Redesigning a nanobody against an Xre/MbcA/ParS antitoxin

The target is an antitoxin Xre/MbcA/ParS toxin-binding domain-containing protein from Hyphomicrobiales.

Target sequence: MFIIPQRTRRHRAEKNQPLTVEESDRAVRLVRVQTLAGDTFDVDKANIWLRRSLAELHGETPLAVAQTETGGRVVETILGKIACGAAA

Starting nanobody, numbered sequentially: EVQLVESGGGLVQAGGSLRLSCAASGSTGIIVIMRWYRQAPGKQRELVASIRGSGSTNYVDSVKGRFTISRDNAENTLYLQMNSLKPEDTAVYYCWDFRYGGGMDDYWGQGTQVTVSS

Predicted starting complex, target first:
Amino acid sequence: MFIIPQRTRRHRAEKNQPLTVEESDRAVRLVRVQTLAGDTFDVDKANIWLRRSLAELHGETPLAVAQTETGGRVVETILGKIACGAAA
Amino acid sequence: EVQLVESGGGLVQAGGSLRLSCAASGSTGIIVIMRWYRQAPGKQRELVASIRGSGSTNYVDSVKGRFTISRDNAENTLYLQMNSLKPEDTAVYYCWDFRYGGGMDDYWGQGTQVTVSS
């Protein structure tokens, strides 16, 4: 399951327009982040985690931060630290 | 070396407006989150407004509808438009950002004084 921001999809549906390249790239990135979170946790916990305020993100949520490519890299970095620490 | 420099503070009468700017110098990493905080005399520093790389924003309730956070992506300049100012808005306003560039780091500006007289 992947997450596209509700505002973007509703806006495009109301205008009968397909997603822009930028909107499609964001959707793919969000799926990738969700998949990595699912690999780190189970799927249900991953969805909860993506919406949880994190101290590492200064109170922001992984979902809100991952709306950009660089924000996605930050979220993936955090997931990598969790997975590495869990493996150790 | 990253430096955040605030400007645009000053003395203004209640009901007035000010626009704060925050210019980043030094090119280290890509900004992910930018914020304005403020600290009134004798109080803890508080979040005023936040903007993410996506453009989505958050505000503390006391400034909603009066303050607008924005940024210029090309120059990484952060703004705070402050309208309908009240004496309770008197504080030192700080720019803050959170960046990614091989690591995750945050930086503070030195602050700019905003004083609202009745």
């Amino acid at each position: 399951m992947f997450i596209i921001p509700q505002r973007t999809r509703r806006h495009r549906a109301e205008k009968n327009q397909p997603l822009t390249v930028e909107e499609s790239d964001r959707a793919v990135r969000l799926v990738r982040v969700q998949t990595l979170a699912g690999d780190t946790f189970d799927v249900d916990k991953a969805n909860i985690w993506l919406r949880r305020s994190l101290a590492e993100l200064h109170g922001e949520t992984p979902l809100a931060v991952a709306q950009t490519e660089t924000g996605g890299r930050v979220v993936e970095t955090i997931l990598g630290k969790i997975a590495c620490g869990a493996a150790a | 070396e990253v430096q955040l420099v605030e400007s645009g503070g000053g003395l203004v009468q209640a009901g007035g407006s000010l626009r704060l700017s925050c210019a980043a110098s030094g090119s280290t990493g890509i900004i992910v989150i930018m914020r304005w905080y403020r600290q009134a005399p004798g109080k803890q520093r508080e979040l005023v407004a936040s903007i993410r790389g996506s453009g989505s924003t958050n505000y503390v309730d006391s400034v909603k509808g009066r303050f607008t956070i924005s940024r210029d992506n090309a120059e990484n300049t952060l703004y705070l438009q402050m309208n309908s100012l009240k004496p309770e808005d008197t504080a030192v306003y700080y720019c803050w950002d959170f960046r990614y560039g091989g690591g995750m780091d945050d930086y503070w500006g030195q602050g700019t004084q905003v004083t609202v007289s009745s």

Every structure and binding effect described here is predicted by computation, not measured.

The first mutant, p.Ile30Tyr + p.Arg52Lys + p.Ser54Leu, is predicted to impair binding. In the parent sequence, here the starting nanobody, Ile30 of CDR1 rests against target Thr70. In CDR2, Arg52 forms a salt bridge with target Glu60 and touches Ala64, while Ser54 grazes target Gln67 and Thr68. The mutant cannot be placed reliably on the target. Added bulk or the shorter reach of lysine may be responsible, but the effects cannot be separated.

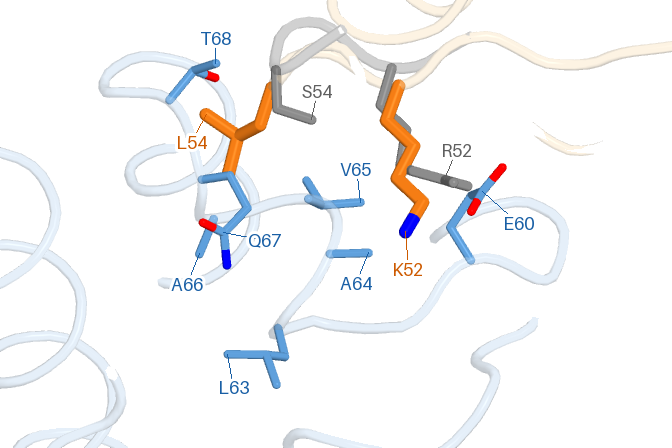
The p.Arg52Lys and p.Ser54Leu edits overlaid on the parent pose near target Glu60, Ala64, Gln67 and Thr68, with old side chains gray, new ones orange and target residues blue. Dashes in these pictures mark polar contacts in a single prediction; a bond that most other predictions lack is treated as absent in the text.

With p.Ile30Val + p.Phe98Gly + p.Met104Pro, predicted affinity increases. Val30 keeps the contact with target Thr70 and adds Val74. In CDR3, Phe98 had lain against target His58 and Val74, and Met104 against Val74 and Ile78; glycine only brushes His58, and proline makes no lasting contact.

The nanobody settles into a shifted position, where its Val32 meets target Leu57 and Glu60 and its Arg99 backbone hydrogen-bonds to His58. In exchange, binder Arg35 loses its packing against target His58 and its salt bridge to Glu60, and binder Arg52 leaves Ala64. Removing bulk may let the binder seat more closely against this target loop. The mutant becomes the parent sequence.

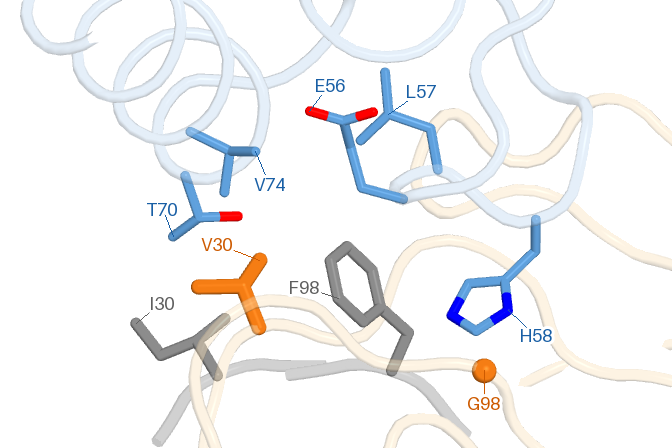
The p.Phe98Gly and p.Ile30Val edits with target His58, Thr70 and Val74.

The mutant p.Ser54Ala + p.Asp105Pro leaves predicted affinity essentially unchanged. Binder Ser54 now lies against target Gln67, whereas alanine only skims Gln67 and Thr68. Proline at CDR3 position 105 gives up the backbone hydrogen bond from Asp105 to target His58. Neither interaction appears essential, and the parent sequence is kept.

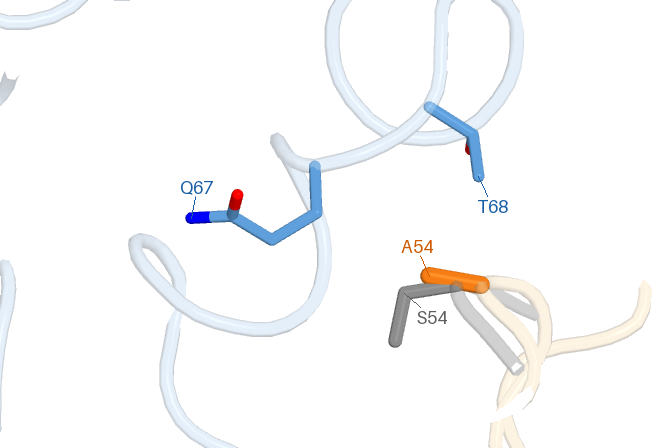
The p.Ser54Ala edit beside target Gln67 and Thr68.

For p.Ser54Gln + p.Tyr100Val, the result is a predicted loss. Glutamine preserves the contact with target Gln67. Tyr100 of CDR3, however, had spanned target Glu56, Val74 and Ile78 and hydrogen-bonded to Lys81, and valine reaches only Val74. The bond from the binder's Asp105 backbone to target His58 also disappears. The likeliest explanation is that valine is too short to cover the surface an aromatic ring covers.

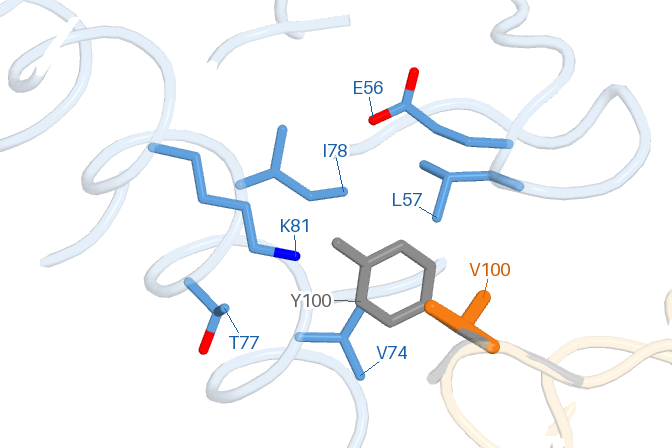
The p.Tyr100Val edit among target Glu56, Val74, Ile78 and Lys81.

Combining p.Gly98Glu + p.Arg99His is expected to reduce affinity sharply. Both CDR3 positions adjoin target His58, Gly98 loosely and Arg99 through a backbone hydrogen bond, and no dependable complex emerges once they change. Since that bond uses the main chain, histidine could in principle keep it. A charged side chain crowding the space at 98 is therefore a plausible, though unproven, cause.

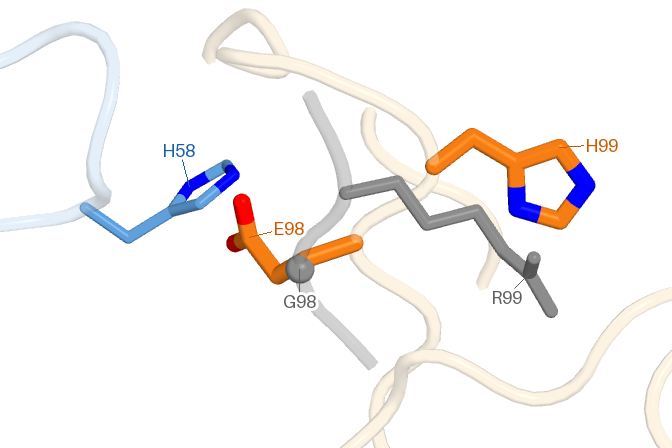
The p.Arg99His and p.Gly98Glu edits superimposed on the parent pose at target His58.

A large predicted loss follows p.Val32Leu + p.Gly53Arg + p.Tyr100Lys. Val32 of CDR1 had fitted against target Leu57, His58 and Glu60, and Gly53 of CDR2 had been just within reach of Thr68. Both gain bulk, while binder position 100 trades its ring for a positive charge near target Lys81. Crowding and repulsion are both possible, but the binding geometry is too uncertain to tell.

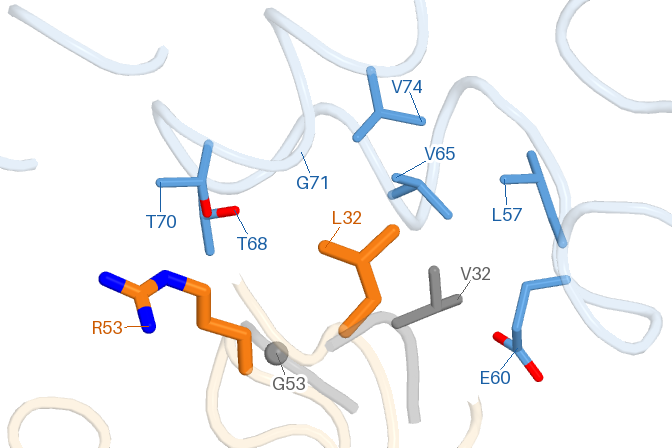
The p.Val32Leu and p.Gly53Arg edits overlaid on the parent pose near target Leu57, Glu60 and Thr68.

The mutant p.Val32Tyr + p.Tyr100Glu scores far below the parent sequence in predicted affinity, and again the model finds no convincing placement. Tyrosine may be too large for the space that binder Val32 occupies against target Leu57, His58 and Glu60. Glutamate at binder position 100 might pair with target Lys81, but it would also bring negative charge near Glu56 and the nonpolar Val74 and Ile78.

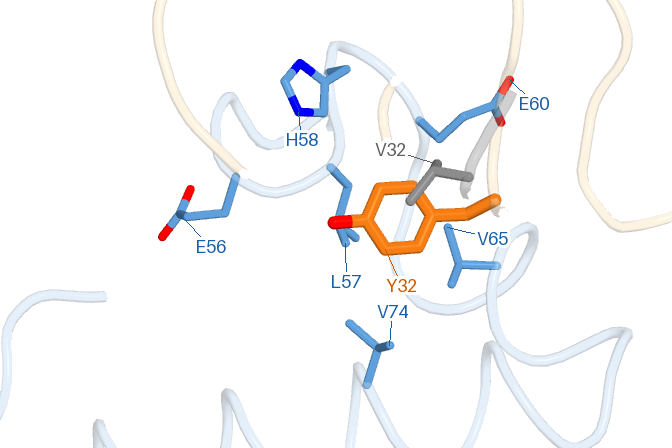
The p.Val32Tyr edit with target Leu57, His58 and Glu60.

Predicted affinity decreases with p.Arg35His + p.Tyr100Asn. Arg35 of CDR1 had hydrogen-bonded to the backbone of target His58. The nanobody now docks differently, with its His35 bonding to the backbone of target Ile82 and lying against Ala83, Cys84 and Gly85. Asn100 keeps none of the tyrosine's contacts. Shortening both side chains probably removes supports for the original arrangement.

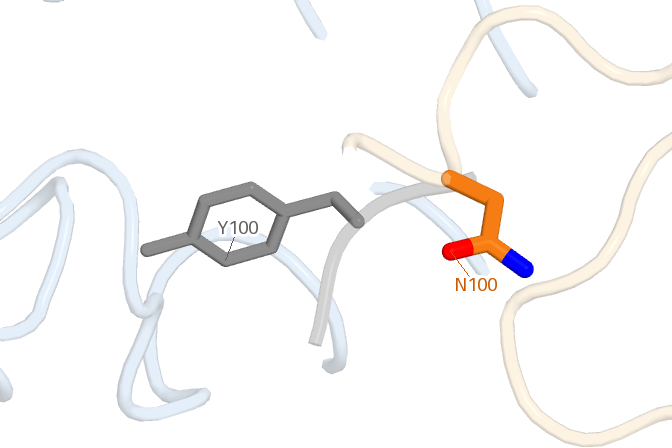
The p.Tyr100Asn edit with the old binder laid onto the new pose, where no target residue is close enough to be drawn.

The edits p.Val30Ile + p.Ile33Ser + p.Gly98Arg are predicted to impair binding severely, and they yield no trustworthy complex. Binder Val30 had touched target Thr70 and Val74, but isoleucine was accommodated there in the starting design. Suspicion falls more on serine, which shortens the CDR1 side chain that rested on target Glu60, and on arginine, which puts a long side chain beside target His58.

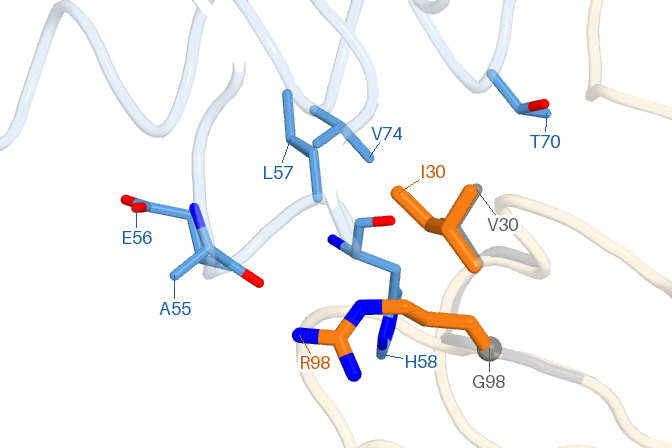
The p.Val30Ile and p.Gly98Arg edits superimposed on the parent pose near target His58, Thr70 and Val74.

With p.Gly53Arg + p.Tyr100Ser + p.Asp105Leu, predicted affinity falls steeply. The binder's position cannot be resolved, so any explanation rests on the old contacts. Serine is too small to span target Glu56, Val74 and Ile78 as Tyr100 does, and arginine adds bulk near target Thr68. Binder Asp105 bonds to target His58 through its backbone and has already tolerated proline, making that edit a less obvious cause.

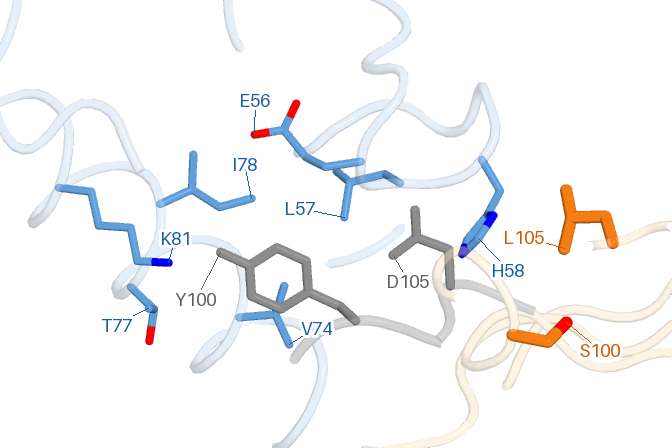
The p.Tyr100Ser and p.Asp105Leu edits overlaid on the parent pose near target Glu56, His58, Val74, Ile78 and Lys81.

The single reversion p.Gly98Phe is expected to reduce affinity. Where glycine hardly met target His58, the ring contacts Leu57, His58 and Val74. Yet the nanobody moves, its Val32 loses target Leu57 and Glu60, and its Arg99 backbone loses the bond to His58. These are the interactions gained when glycine first appeared. The ring seems to act as a wedge, showing how a residue can add contacts of its own while worsening the overall fit.

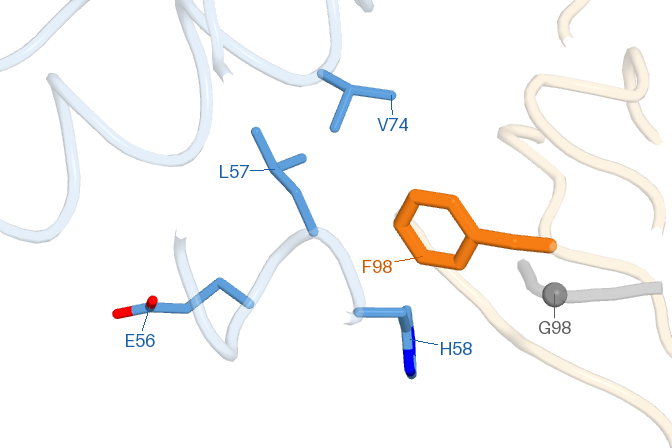
The p.Gly98Phe edit with target Leu57, His58 and Val74.

The mutant p.Tyr100Trp + p.Pro104Ala gives a predicted gain. Tryptophan retains the contacts with target Glu56, Val74 and Ile78 and extends to Leu57 and Thr77. Its hydrogen bond goes to target Glu56, whereas tyrosine's went to Lys81. The broad indole ring, with its NH donor, plausibly suits this junction of a nonpolar helix face and an acidic loop residue. Neither proline nor alanine at binder position 104 holds a persistent contact, although alanine could help by relaxing CDR3. Both edits enter the parent sequence.

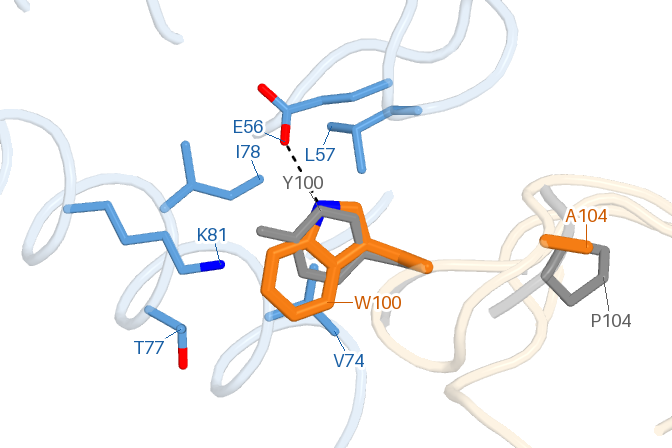
The p.Tyr100Trp and p.Pro104Ala edits with target Glu56, Leu57, Val74, Thr77, Ile78 and Lys81.

The edit p.Asp106Glu is predicted to improve binding. Both acids at this CDR3 position make only glancing contact with target His58, so their own contacts do not explain the result. Elsewhere, the binder's Gly102 backbone gains a hydrogen bond to target Lys81 and its Ala104 meets Glu56, while Trp100 releases Leu57. This suggests an indirect effect on the shape of CDR3. Glu106 is carried forward.

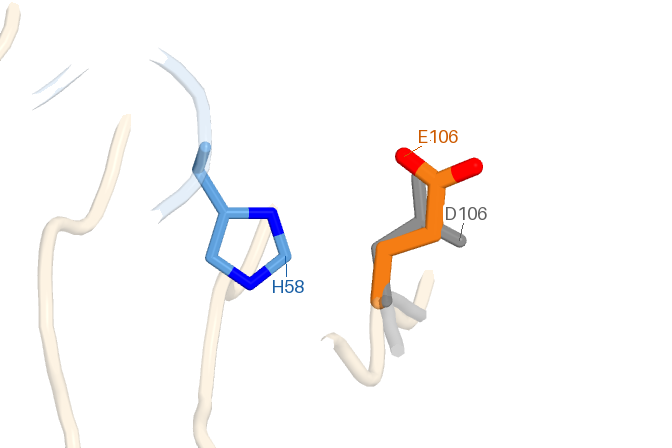
The p.Asp106Glu edit beside target His58.

Next, p.Glu106Ser scores about level with the parent sequence in predicted affinity. Serine, like glutamate, only brushes target His58. Negative charge thus appears unnecessary here, and the preceding gain may owe more to removing aspartate than to adding glutamate. The parent sequence keeps Glu106.

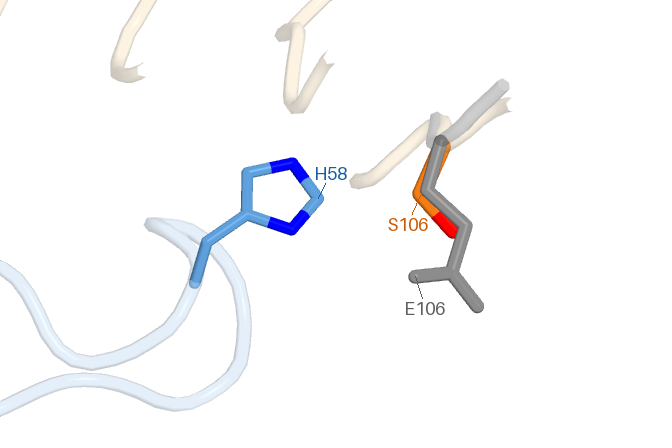
The p.Glu106Ser edit beside target His58.

For p.Val30Thr + p.Arg35His + p.Ala104Asn, predicted affinity decreases greatly. The nanobody adopts another binding mode. Its residue 30 leaves target Thr70 and Val74 for target Ile48 and Arg52, hydrogen-bonding to the latter. Binder residue 35 trades the backbone of target His58 for that of Ile82 and touches Gly85, and residue 104 loses target Glu56. Both mutants containing His35 relocate, which suggests that Arg35 helps locate the binder, although neither tests it alone.

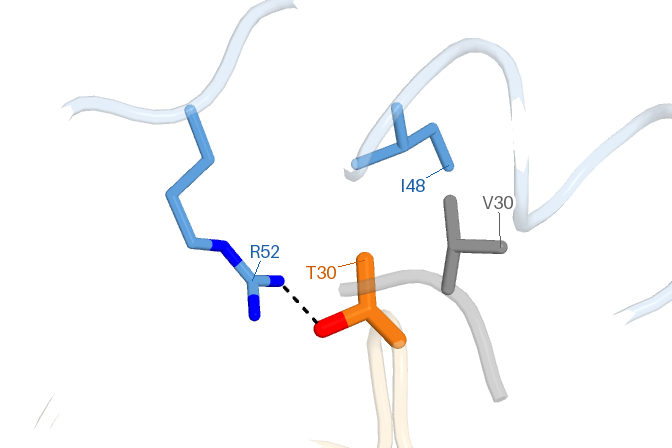
The p.Val30Thr edit near target Ile48 and Arg52, with the old binder laid onto the new pose.

On its own, p.Ser54Gln has no appreciable effect on predicted affinity. Serine in the current parent skims target Gln67 and Thr68; glutamine rests more fully on Gln67, and binder Trp100 regains target Leu57. This neutrality supports attributing the earlier loss with p.Ser54Gln + p.Tyr100Val to the valine, though the parent has changed since. Ser54 stays.

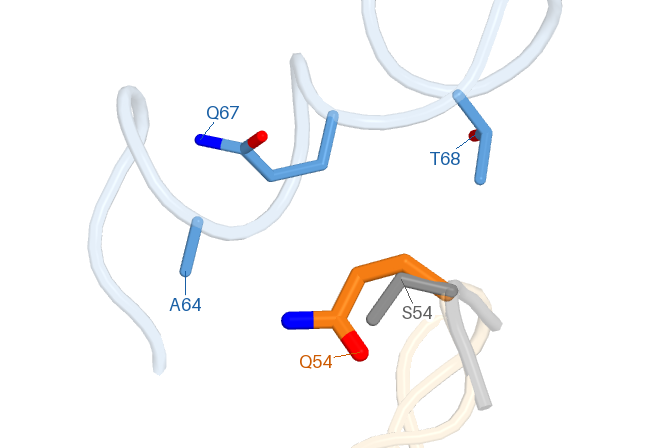
The p.Ser54Gln edit with target Ala64, Gln67 and Thr68.

Predicted affinity holds steady with p.Asp105Ser. The binder's backbone hydrogen bond to target His58 survives, as is reasonable for an interaction that does not use the side chain. The acidic group seems to contribute little, and the parent sequence is unchanged.

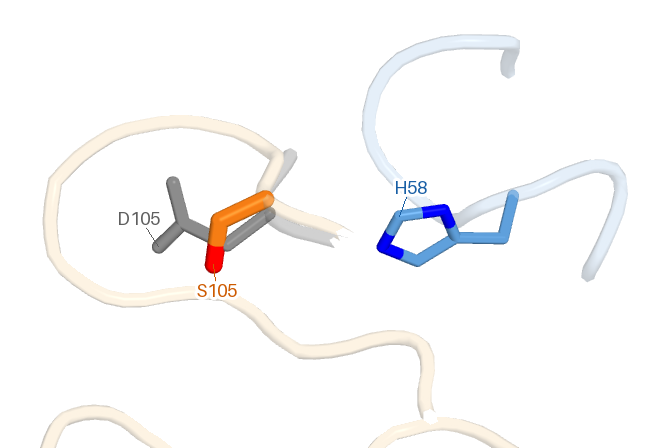
The p.Asp105Ser edit beside target His58.

The edit p.Arg52Tyr is predicted to impair binding. Binder Arg52 lies against target Glu60 and forms a salt bridge with it. Tyrosine keeps the packing, hydrogen-bonds to Glu60 and adds target Ala64, while binder Arg35 takes up a salt bridge to Glu60. These replacements apparently do not make up for the charged pair that arginine supplies from position 52, so Arg52 is retained.

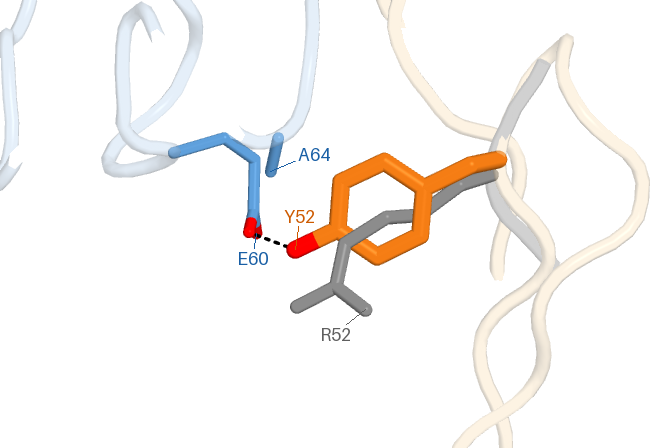
The p.Arg52Tyr edit with target Glu60 and Ala64.

The mutant p.Ile33His + p.Gly98Tyr + p.Gly103Asn brings a large predicted loss and has no well-defined position on the target. Binder Ile33 had rested on target Glu60, while Gly98 and Gly103 of CDR3 lay at the fringes of target His58 and Glu56, respectively. Tyrosine at 98 probably obstructs the fit as phenylalanine does, though the other edits may add to the loss.

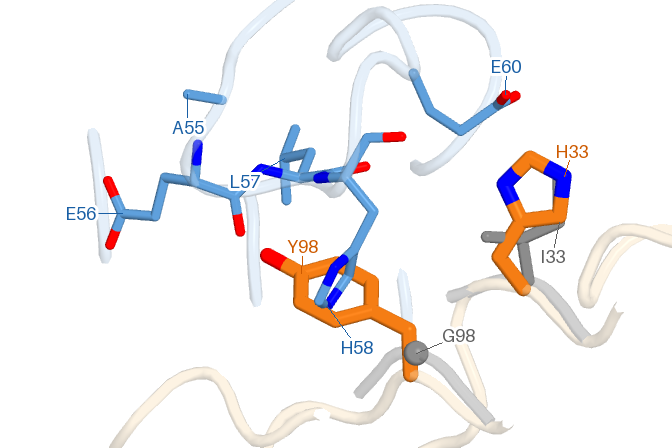
The p.Gly98Tyr and p.Ile33His edits superimposed on the parent pose near target Glu56, His58 and Glu60.

The best design overall differs from the start by p.Ile30Val + p.Phe98Gly + p.Tyr100Trp + p.Met104Ala + p.Asp106Glu. Its predicted affinity is far above that of the starting nanobody, and its interface is modelled with moderate confidence.

Final sequence: EVQLVESGGGLVQAGGSLRLSCAASGSTGVIVIMRWYRQAPGKQRELVASIRGSGSTNYVDSVKGRFTISRDNAENTLYLQMNSLKPEDTAVYYCWDGRWGGGADEYWGQGTQVTVSS

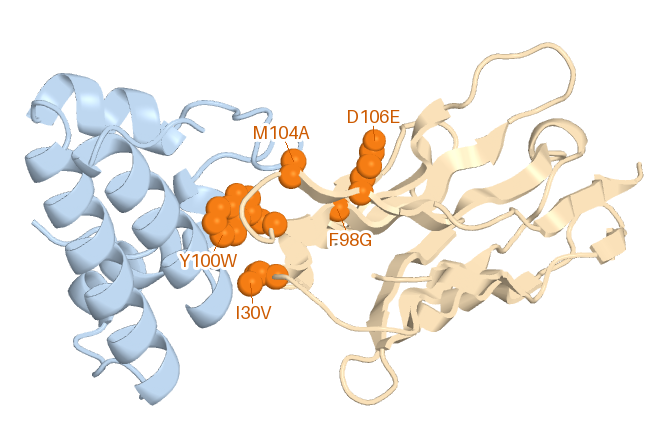
The whole final complex, with the target pale blue, the binder pale orange and side chains that differ from the start shown as orange spheres.

Against this target, the predictions favor a binder that fits closely around the loop from Glu56 to Glu60 while covering the helix face of Thr70, Val74, Thr77 and Ile78. A large aromatic residue at binder position 100 links these surfaces, with tryptophan in the best design, and glycine at 98 appears to leave room for the loop. Arg52 provides a positive partner for target Glu60. Arg35 bonds to the backbone of target His58, and Trp96 rests against that histidine. Aliphatic residues at 30, 32 and 33 complete the packing, while the CDR3 backbone at 99, 102 and 105 supplies hydrogen bonds to target His58 or Lys81.

The predictions tolerate the tested changes at binder position 54, serine or proline at 105, and serine in place of Glu106. They disfavor a side chain such as phenylalanine at 98, tyrosine at 52 and aspartate at 106. On less direct evidence, from combined edits, they also argue against nonaromatic residues at 100, histidine at 35, polar residues at 33 and extra bulk at 32 or 53.